# Nanobody variants against a Gracilibacillus YlxP-like protein

The target is a YlxP-like protein from Gracilibacillus, or possibly one domain of it. Its site centers on the strand residues Val82 to Glu90, flanked by target Glu8, Leu10, Tyr12 and Arg50 and by the helical Gln70 and Ile73.

Target sequence: MVVYAEVELLLYEPYSLKDKRSILSRLKNQLHKQLNVAVSEIDFQDIWQRSRLAIVTVSSSKDISEKIIQQAIDLIDSFLEVERTITNVEVR

Starting nanobody sequence: QVQLQESGGGLVQAGGSLRLSCTTSGFTSSDYDMSWFRQAPGEEREFVGAIFRKSGRTDYADSVKGRFTISRDNAKNTFYLQMNSLKTEDTAVYYCAKPGLWYSTTRAEYYDYWGQGTQVTVSS

This is the structural model for those sequences.
Amino acid sequence: MVVYAEVELLLYEPYSLKDKRSILSRLKNQLHKQLNVAVSEIDFQDIWQRSRLAIVTVSSSKDISEKIIQQAIDLIDSFLEVERTITNVEVR
Amino acid sequence: QVQLQESGGGLVQAGGSLRLSCTTSGFTSSDYDMSWFRQAPGEEREFVGAIFRKSGRTDYADSVKGRFTISRDNAKNTFYLQMNSLKTEDTAVYYCAKPGLWYSTTRAEYYDYWGQGTQVTVSS
């Protein structure tokens, strides 16, 4: 059972694309370390203060996959450098 | 006990302006994102815009961008929808909504709490 999320982020203090990429790299590394998810930036790659991430997981049940995506969202919310804005979650 | 109450609806001519209010109680308003939705007769609820809890940044449906502005006053536990350059297509019942545990910003089914709605009618 697949659950897919698109999450937009507002980044608070990037002074360059390099700074943005460093913040996103740390976030993606924590997601991969803690959770069984694939994550990729799918929009706003050239905008310092915005990002859109695609996050996906698969497991034996919808409930497990939804819990994994919820945990990913909670981890994103723990990062002080970002604010999660538009968020859309789909069961696929 | 979470409660939301919209006010400020009415009849307005196209090109006019109207400001809606959403008074909240039973939760700390700065802890949650808040959204406005609208529903025209015979249609499903449509996302209008949201205000995000940490930054106070806003985002809007394409159909209202540049015309509508969401703001908040935490001291009054009130959210606002300023509607400018109104069109007949903006005629709807407008709702404020608070998200639940499961997040999809633009999908009404993921909002746990709703106000009663306020009617906005835009005449030509």

The 124-residue nanobody initially meets the site through its CDR2 and CDR3 loops. All structures and binding effects described here are computed, not measured. Numbering is sequential along each chain, and residues belong to the binder unless marked as the target's. Each mutant is built on and compared with the reference, the best design so far, and its swaps carry forward only if it becomes the new reference.

## 1. Positions 104 and 106

With Ser104 to Tyr and Thr106 to Phe in place, the nanobody is predicted to bind far more loosely. Ser104 hydrogen-bonds to the target's Val89 backbone, and Thr106 to target Asn88. The mutant cannot be placed reliably, perhaps because aromatic rings crowd CDR3 off the strand.

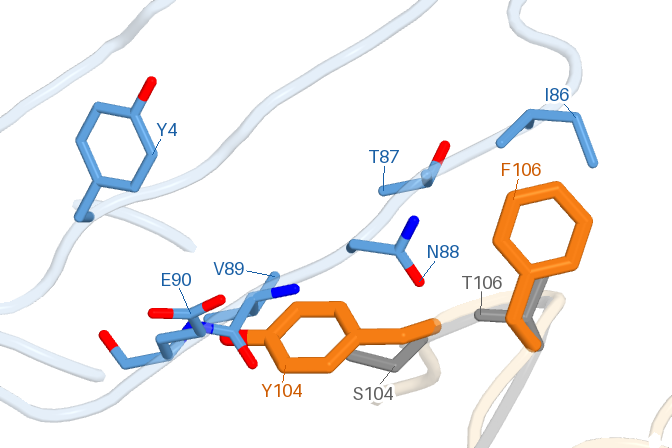
Ser104 to Tyr and Thr106 to Phe overlaid on the earlier pose, with old side chains gray, new ones orange and target residues, including Thr87, Asn88 and Val89, blue. Only one of the repeated predictions is pictured each time, with dashes for its possible hydrogen bonds; the text follows the consensus of the predictions, so the two can differ.

## 2. Positions 57, 104 and 105

For Arg57 to Tyr, Ser104 to Thr and Thr105 to Ser, expected binding is stronger, and this mutant becomes the reference. Tyr57 keeps the contact with target Leu10 and adds target Thr85. Backbone pairing with target Thr87 moves from position 105 to 104, while Ser105 hydrogen-bonds to target Asn88. Phe47 and Thr106 now lie against target Ile86, though some other contacts lapse. CDR3 may sit better in this shifted register, but no swap is isolated.

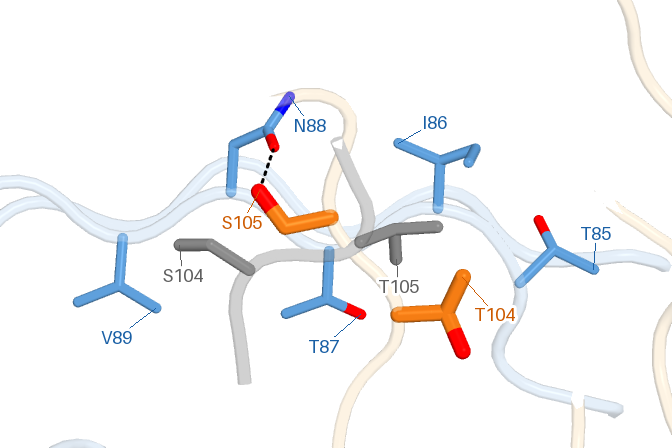
Thr105 to Ser and Ser104 to Thr beside target Thr85 through Val89.

## 3. Positions 52, 105 and 106

The mutant combining Phe52 to Val, Ser105 to Thr and Thr106 to Asn is modelled to bind much worse. Phe52 covers target Thr85 and Ile86, and Thr106 engages target Ile86 and Asn88. No dependable complex emerges, possibly because Val and Asn offer that isoleucine less nonpolar surface.

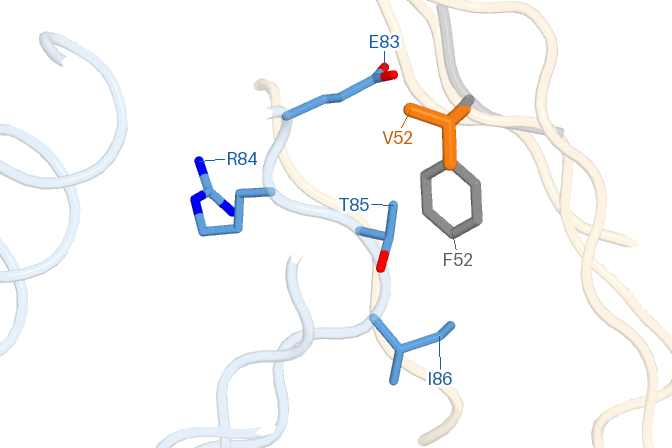
Phe52 to Val overlaid on the earlier pose, near target Thr85 and Ile86.

## 4. Positions 102 and 104

For Trp102 to Leu with Thr104 to Met, the predicted outcome is a large loss of affinity. Trp102 rests against target Gln70, and Thr104 pairs with the target's Thr87 backbone. The mutant's placement is uncertain, but a long Met may suit that pairing less than the compact, strand-favoring Thr.

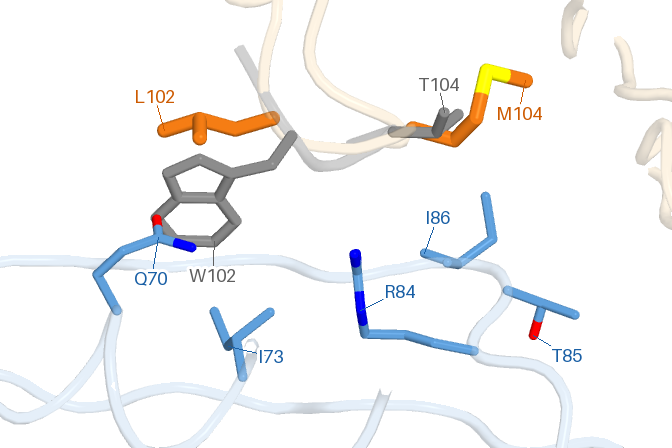
Thr104 to Met and Trp102 to Leu near target Gln70, Ile73 and Ile86.

## 5. Positions 55 and 104

Modelled together, Ser55 to His and Thr104 to Trp appear to impair binding severely. Ser55 hydrogen-bonds to target Glu83 through both backbone and side chain. Each swap puts a ring where the chains approach closely, which may explain why no convincing arrangement is found.

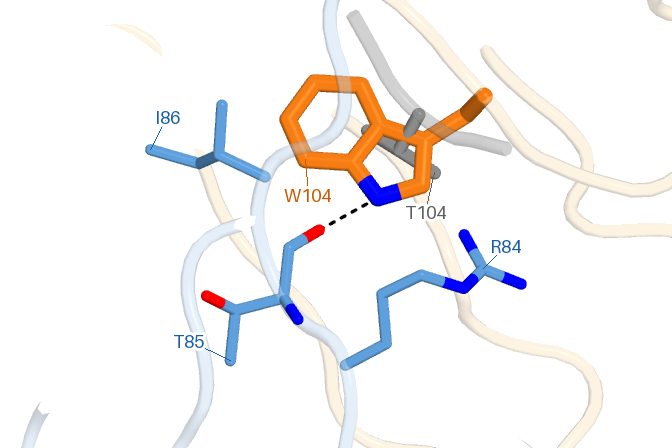
Thr104 to Trp near target Arg84, Thr85 and Ile86.

## 6. Positions 54, 57 and 102

Once Lys54 to Arg, Tyr57 to Arg and Trp102 to Ser are introduced, predicted binding is looser. Arg54 adds hydrogen bonds to the target backbone at Leu80 and Val82. However, Arg57 gives up target Thr85, and Ser102 lacks the ring that meets target Gln70. The lost packing may outweigh the new bonds.

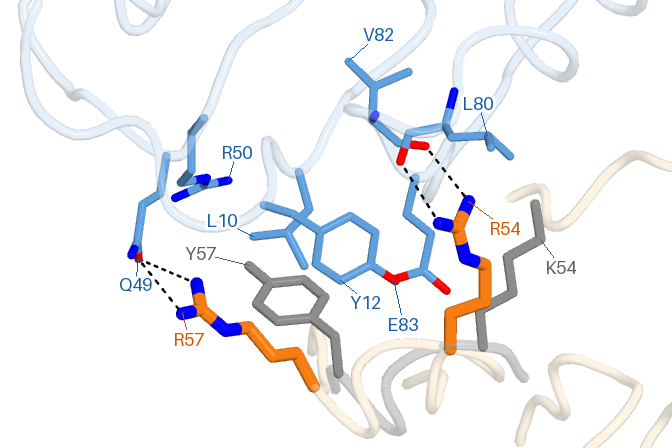
Lys54 to Arg and Tyr57 to Arg near target Leu10, Leu80, Val82 and Glu83.

## 7. Positions 107 and 110

For Arg107 to Trp with Tyr110 to Trp, binding is expected to be far weaker than the reference's. Both original residues hydrogen-bond to the target's Val89 backbone. The mutant has no trustworthy docking, and its bulky indoles may be unable to reproduce those bonds.

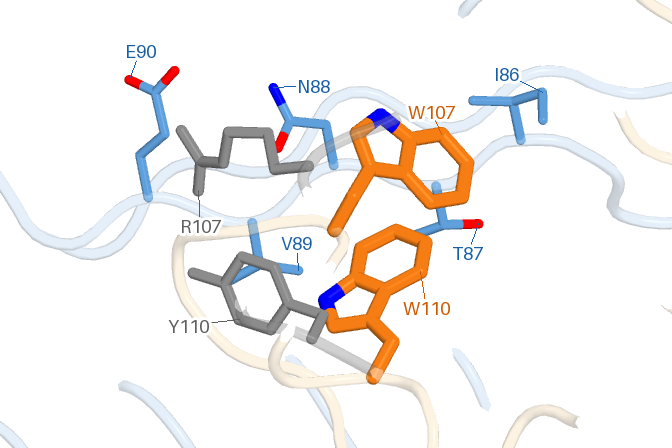
Arg107 to Trp and Tyr110 to Trp near target Asn88, Val89 and Glu90.

## 8. Positions 54 and 105

The mutant carrying Lys54 to Arg and Ser105 to Arg is computed to bind much worse. In the reference, Lys54 contacts target Glu83 and Ser105 hydrogen-bonds to target Asn88. The new contacts are unresolved. Since mutant 6 docks with Arg54, the long Arg105 is the likelier obstacle.

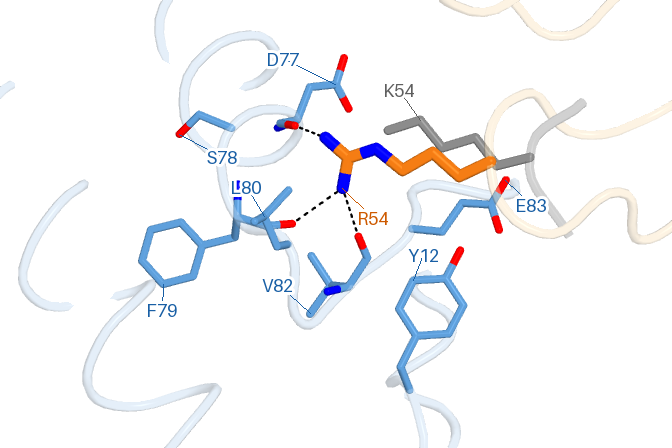
Lys54 to Arg near target Tyr12, Leu80 and Glu83.

## 9. Positions 102 and 110

For Trp102 to Ser with Tyr110 to Asp, the prediction is a gain of affinity, making this the reference. Ser102 replaces ring packing against target Gln70 with a hydrogen bond, a plausible match for an amide, and keeps its backbone bond to target Arg84. Asp110 loses the bond to target Val89, as does Ser105 its bond to target Asn88. Ser102 also occurs in the weaker mutant 6, so the accompanying swaps evidently matter.

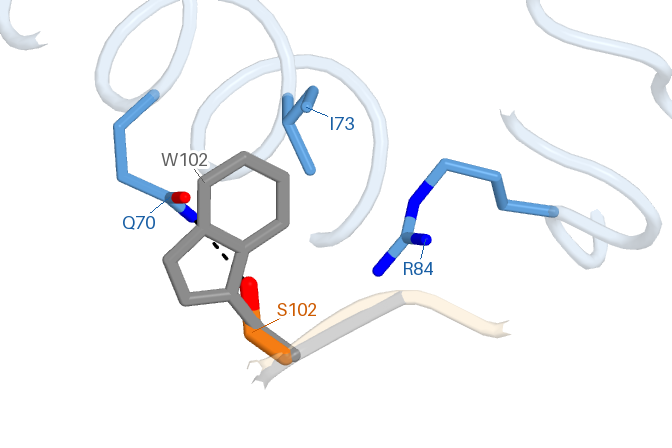
Trp102 to Ser near target Gln70, Ile73 and Arg84.

## 10. Positions 102 and 105

In the model, Ser102 to His and Ser105 to Tyr appear to weaken binding greatly. Ser102 bonds to target Gln70, while Ser105 only grazes target Thr87 and Asn88. No clear binding mode survives, suggesting that one or both rings fit poorly.

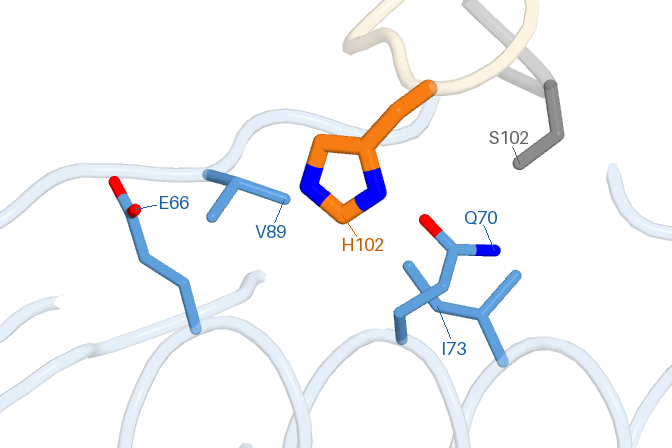
Ser102 to His overlaid on the earlier pose, near target Gln70 and Ile73.

## 11. Positions 52, 55 and 105

With Phe52 to Met, Ser55 to Pro and Ser105 to Gly, the nanobody is predicted to bind far more loosely. Its position is indeterminate. Pro lacks the hydroxyl and backbone NH that Ser can offer target Glu83, Met removes the ring over target Ile86, and Gly may slacken CDR3.

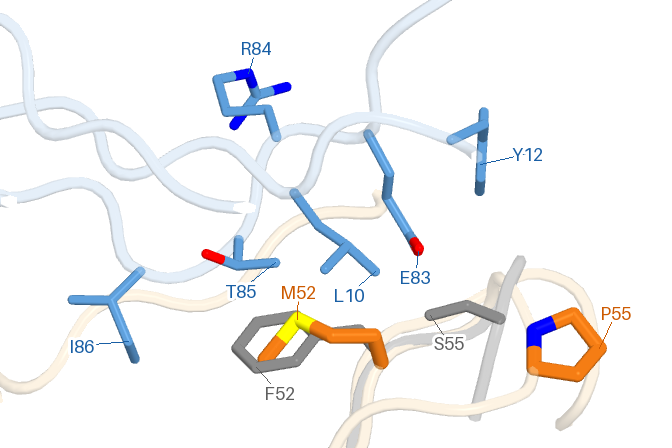
Phe52 to Met and Ser55 to Pro overlaid on the earlier pose, near target Glu83 through Ile86.

## 12. Positions 103 and 105

For Tyr103 to Phe with Ser105 to Lys, expected binding is much weaker. Tyr103 lies against target Ile73, Thr87 and Val89, but the mutant's contacts cannot be assigned. Phe preserves the ring, so the long, charged Lys105 may be the greater disturbance.

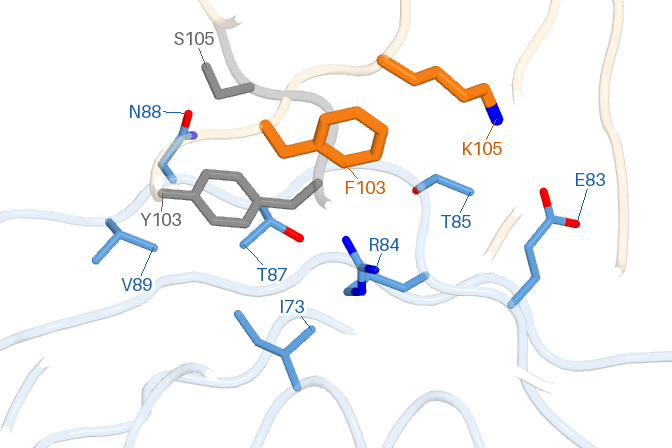
Tyr103 to Phe and Ser105 to Lys near target Ile73, Thr87, Asn88 and Val89.

## 13. Positions 54, 100 and 105

The mutant with Lys54 to Arg, Gly100 to Ser and Ser105 to Asp is modelled to bind far worse. Arg54 again reaches the backbone of target Leu80 and Val82, Asp105 presses against target Asn88, and position 100 still lacks a stable contact. These contacts do not explain the loss.

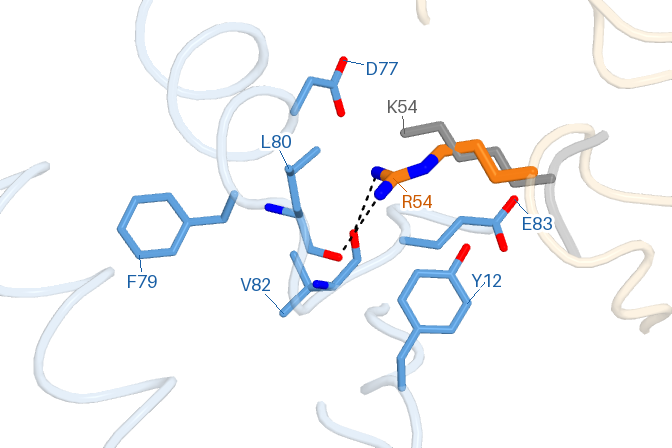
Lys54 to Arg near target Tyr12, Leu80, Val82 and Glu83.

## 14. Positions 53 and 105

For Arg53 to Phe with Ser105 to Ile, the predicted outcome is a steep drop in affinity. Arg53 only brushes target Glu83, and Ser105 is similarly peripheral, yet the mutant finds no reliable fit. Even lightly engaged positions may resist large hydrophobic groups.

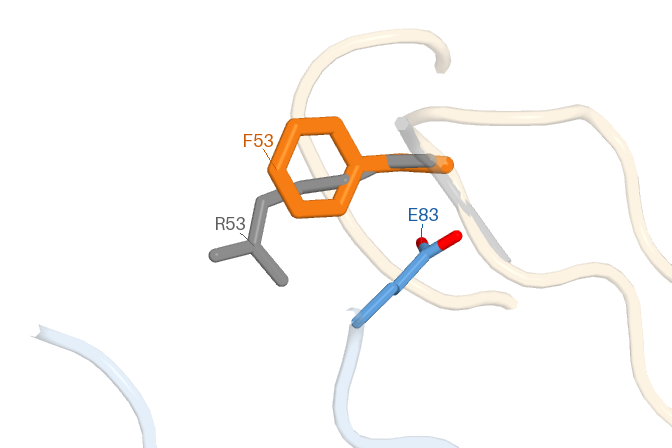
Arg53 to Phe overlaid on the earlier pose, near target Glu83.

## 15. Positions 54 and 104

When modelled, Lys54 to Arg and Thr104 to Ser appear to impair binding. Arg54 forms its extra bonds to the target backbone, but Ser104 loses the pairing with target Thr87, and Arg53 approaches the like-charged target Arg84. Either change could offset the added bonds.

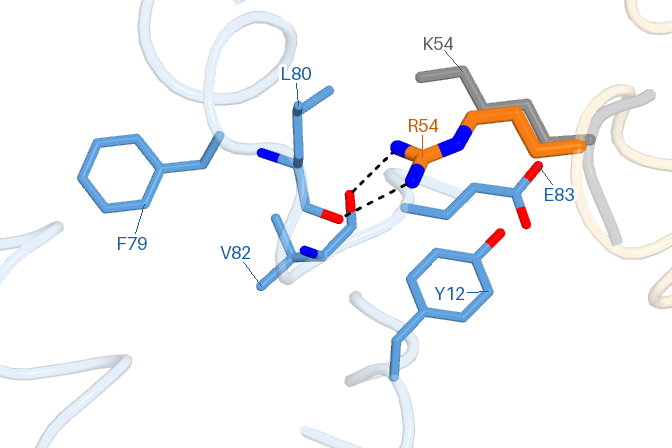
Lys54 to Arg beside target Leu80, Val82 and Glu83.

## 16. Positions 59 and 103

Once Asp59 to Tyr and Tyr103 to Phe are made, computed binding is looser. Tyr59 replaces a like-charge encounter with packing against target Glu8 and Ile86. Phe103 keeps the ring's contacts and adds target Gln70. Both changes look favorable, so the contacts leave the result unexplained.

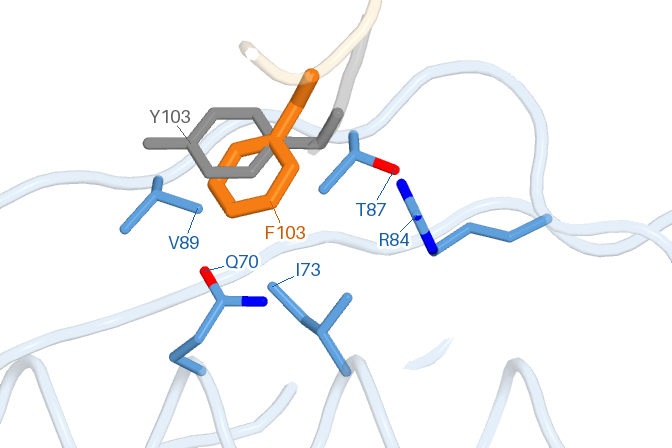
Tyr103 to Phe near target Gln70, Ile73, Thr87 and Val89.

## 17. Positions 104 and 107

For Thr104 to Val with Arg107 to Ser, binding is expected to be weaker. Val104, shaped like Thr, preserves the pairing with target Thr87. Ser107 loses the hydrogen bond to the target's Val89 backbone, and Thr106 leaves target Ile86. Shorter reach at 107 is a plausible cause, though the missing hydroxyl at 104 may contribute.

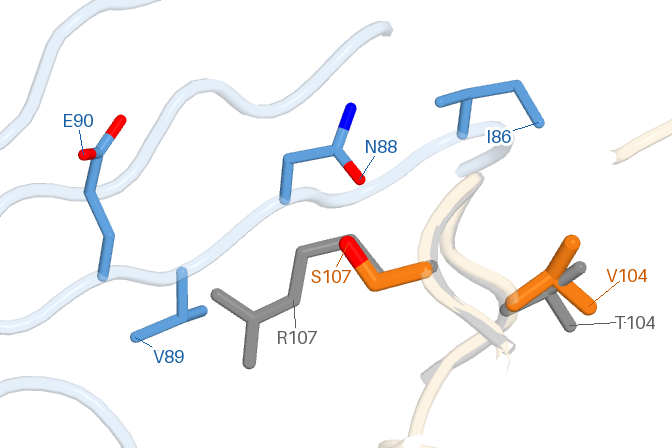
Thr104 to Val and Arg107 to Ser near target Ile86, Asn88 and Val89.

## 18. Positions 55 and 104

The mutant pairing Ser55 to Tyr with Thr104 to Leu is predicted to bind much worse. No credible complex results. As in mutant 5, larger side chains replace the small residues bonded to target Glu83 and Thr87, and may hold the chains apart.

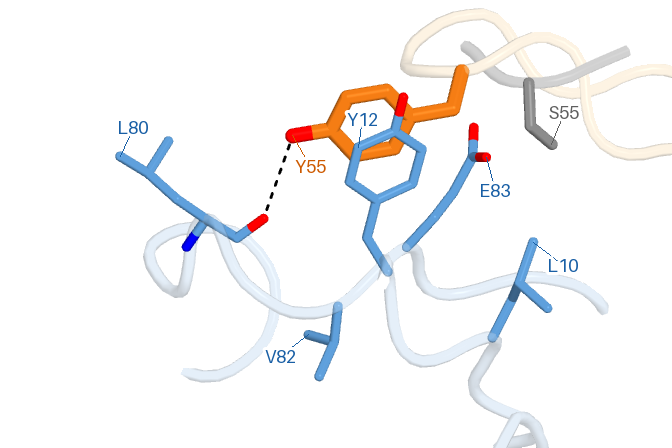
Ser55 to Tyr near target Leu10, Tyr12 and Glu83.

## 19. Positions 53 and 101

For Arg53 to Lys with Leu101 to Lys, the predicted outcome is a gain of affinity, and both swaps are kept. Neither lysine holds a steady contact with the target, although Ser105 now settles against target Asn88. The benefit may be indirect, through loop shape or charge, but the contacts do not establish its cause.

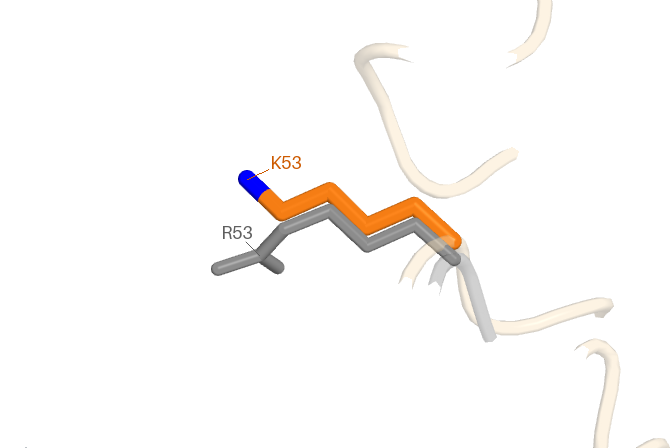
Arg53 to Lys, with no target residue close enough to draw.

## What the target favors

Mutant 19 is the best design overall, with a confidently modelled interface and far stronger predicted binding than the start. It carries Arg53 to Lys, Arg57 to Tyr, Leu101 to Lys, Trp102 to Ser, Ser104 to Thr, Thr105 to Ser and Tyr110 to Asp.

Final sequence: QVQLQESGGGLVQAGGSLRLSCTTSGFTSSDYDMSWFRQAPGEEREFVGAIFKKSGYTDYADSVKGRFTISRDNAKNTFYLQMNSLKTEDTAVYYCAKPGKSYTSTRAEDYDYWGQGTQVTVSS

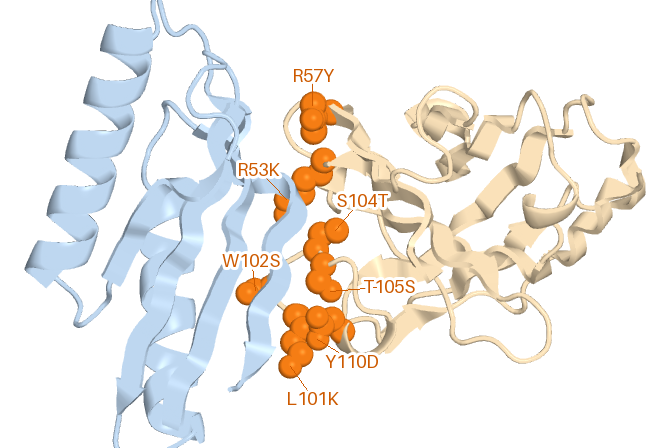
The final complex, with the target pale blue, the binder pale orange and side chains that differ from the start as orange spheres.

Every mutant combines swaps, so preferences at single positions are inferences. The predictions favor a CDR3 that follows the target strand using small hydroxyl-bearing residues. Thr104 pairs with the target's Thr87 backbone, Ser105 and Thr106 meet target Asn88, and Ser102 hydrogen-bonds to target Gln70. Tyr103 lays a ring over target Thr87 and Val89, while the long Arg107 reaches the latter's backbone.

Elsewhere, they favor aromatic cover, with Phe47 and Phe52 on target Ile86 and Tyr57 against target Leu10, Arg50 and Thr85. Lys54 and a small, polar Ser55 hold target Glu83.

The predictions disfavor bulk at 55, 104 and 106, loss of the ring at 52, and replacement of Arg107 or Ser105. Every mutant that gives up Ser105 fares far worse. Added contacts alone are a poor guide, since Arg54, Tyr59 and Phe103 can each gain some yet appear only in mutants with weaker predicted binding.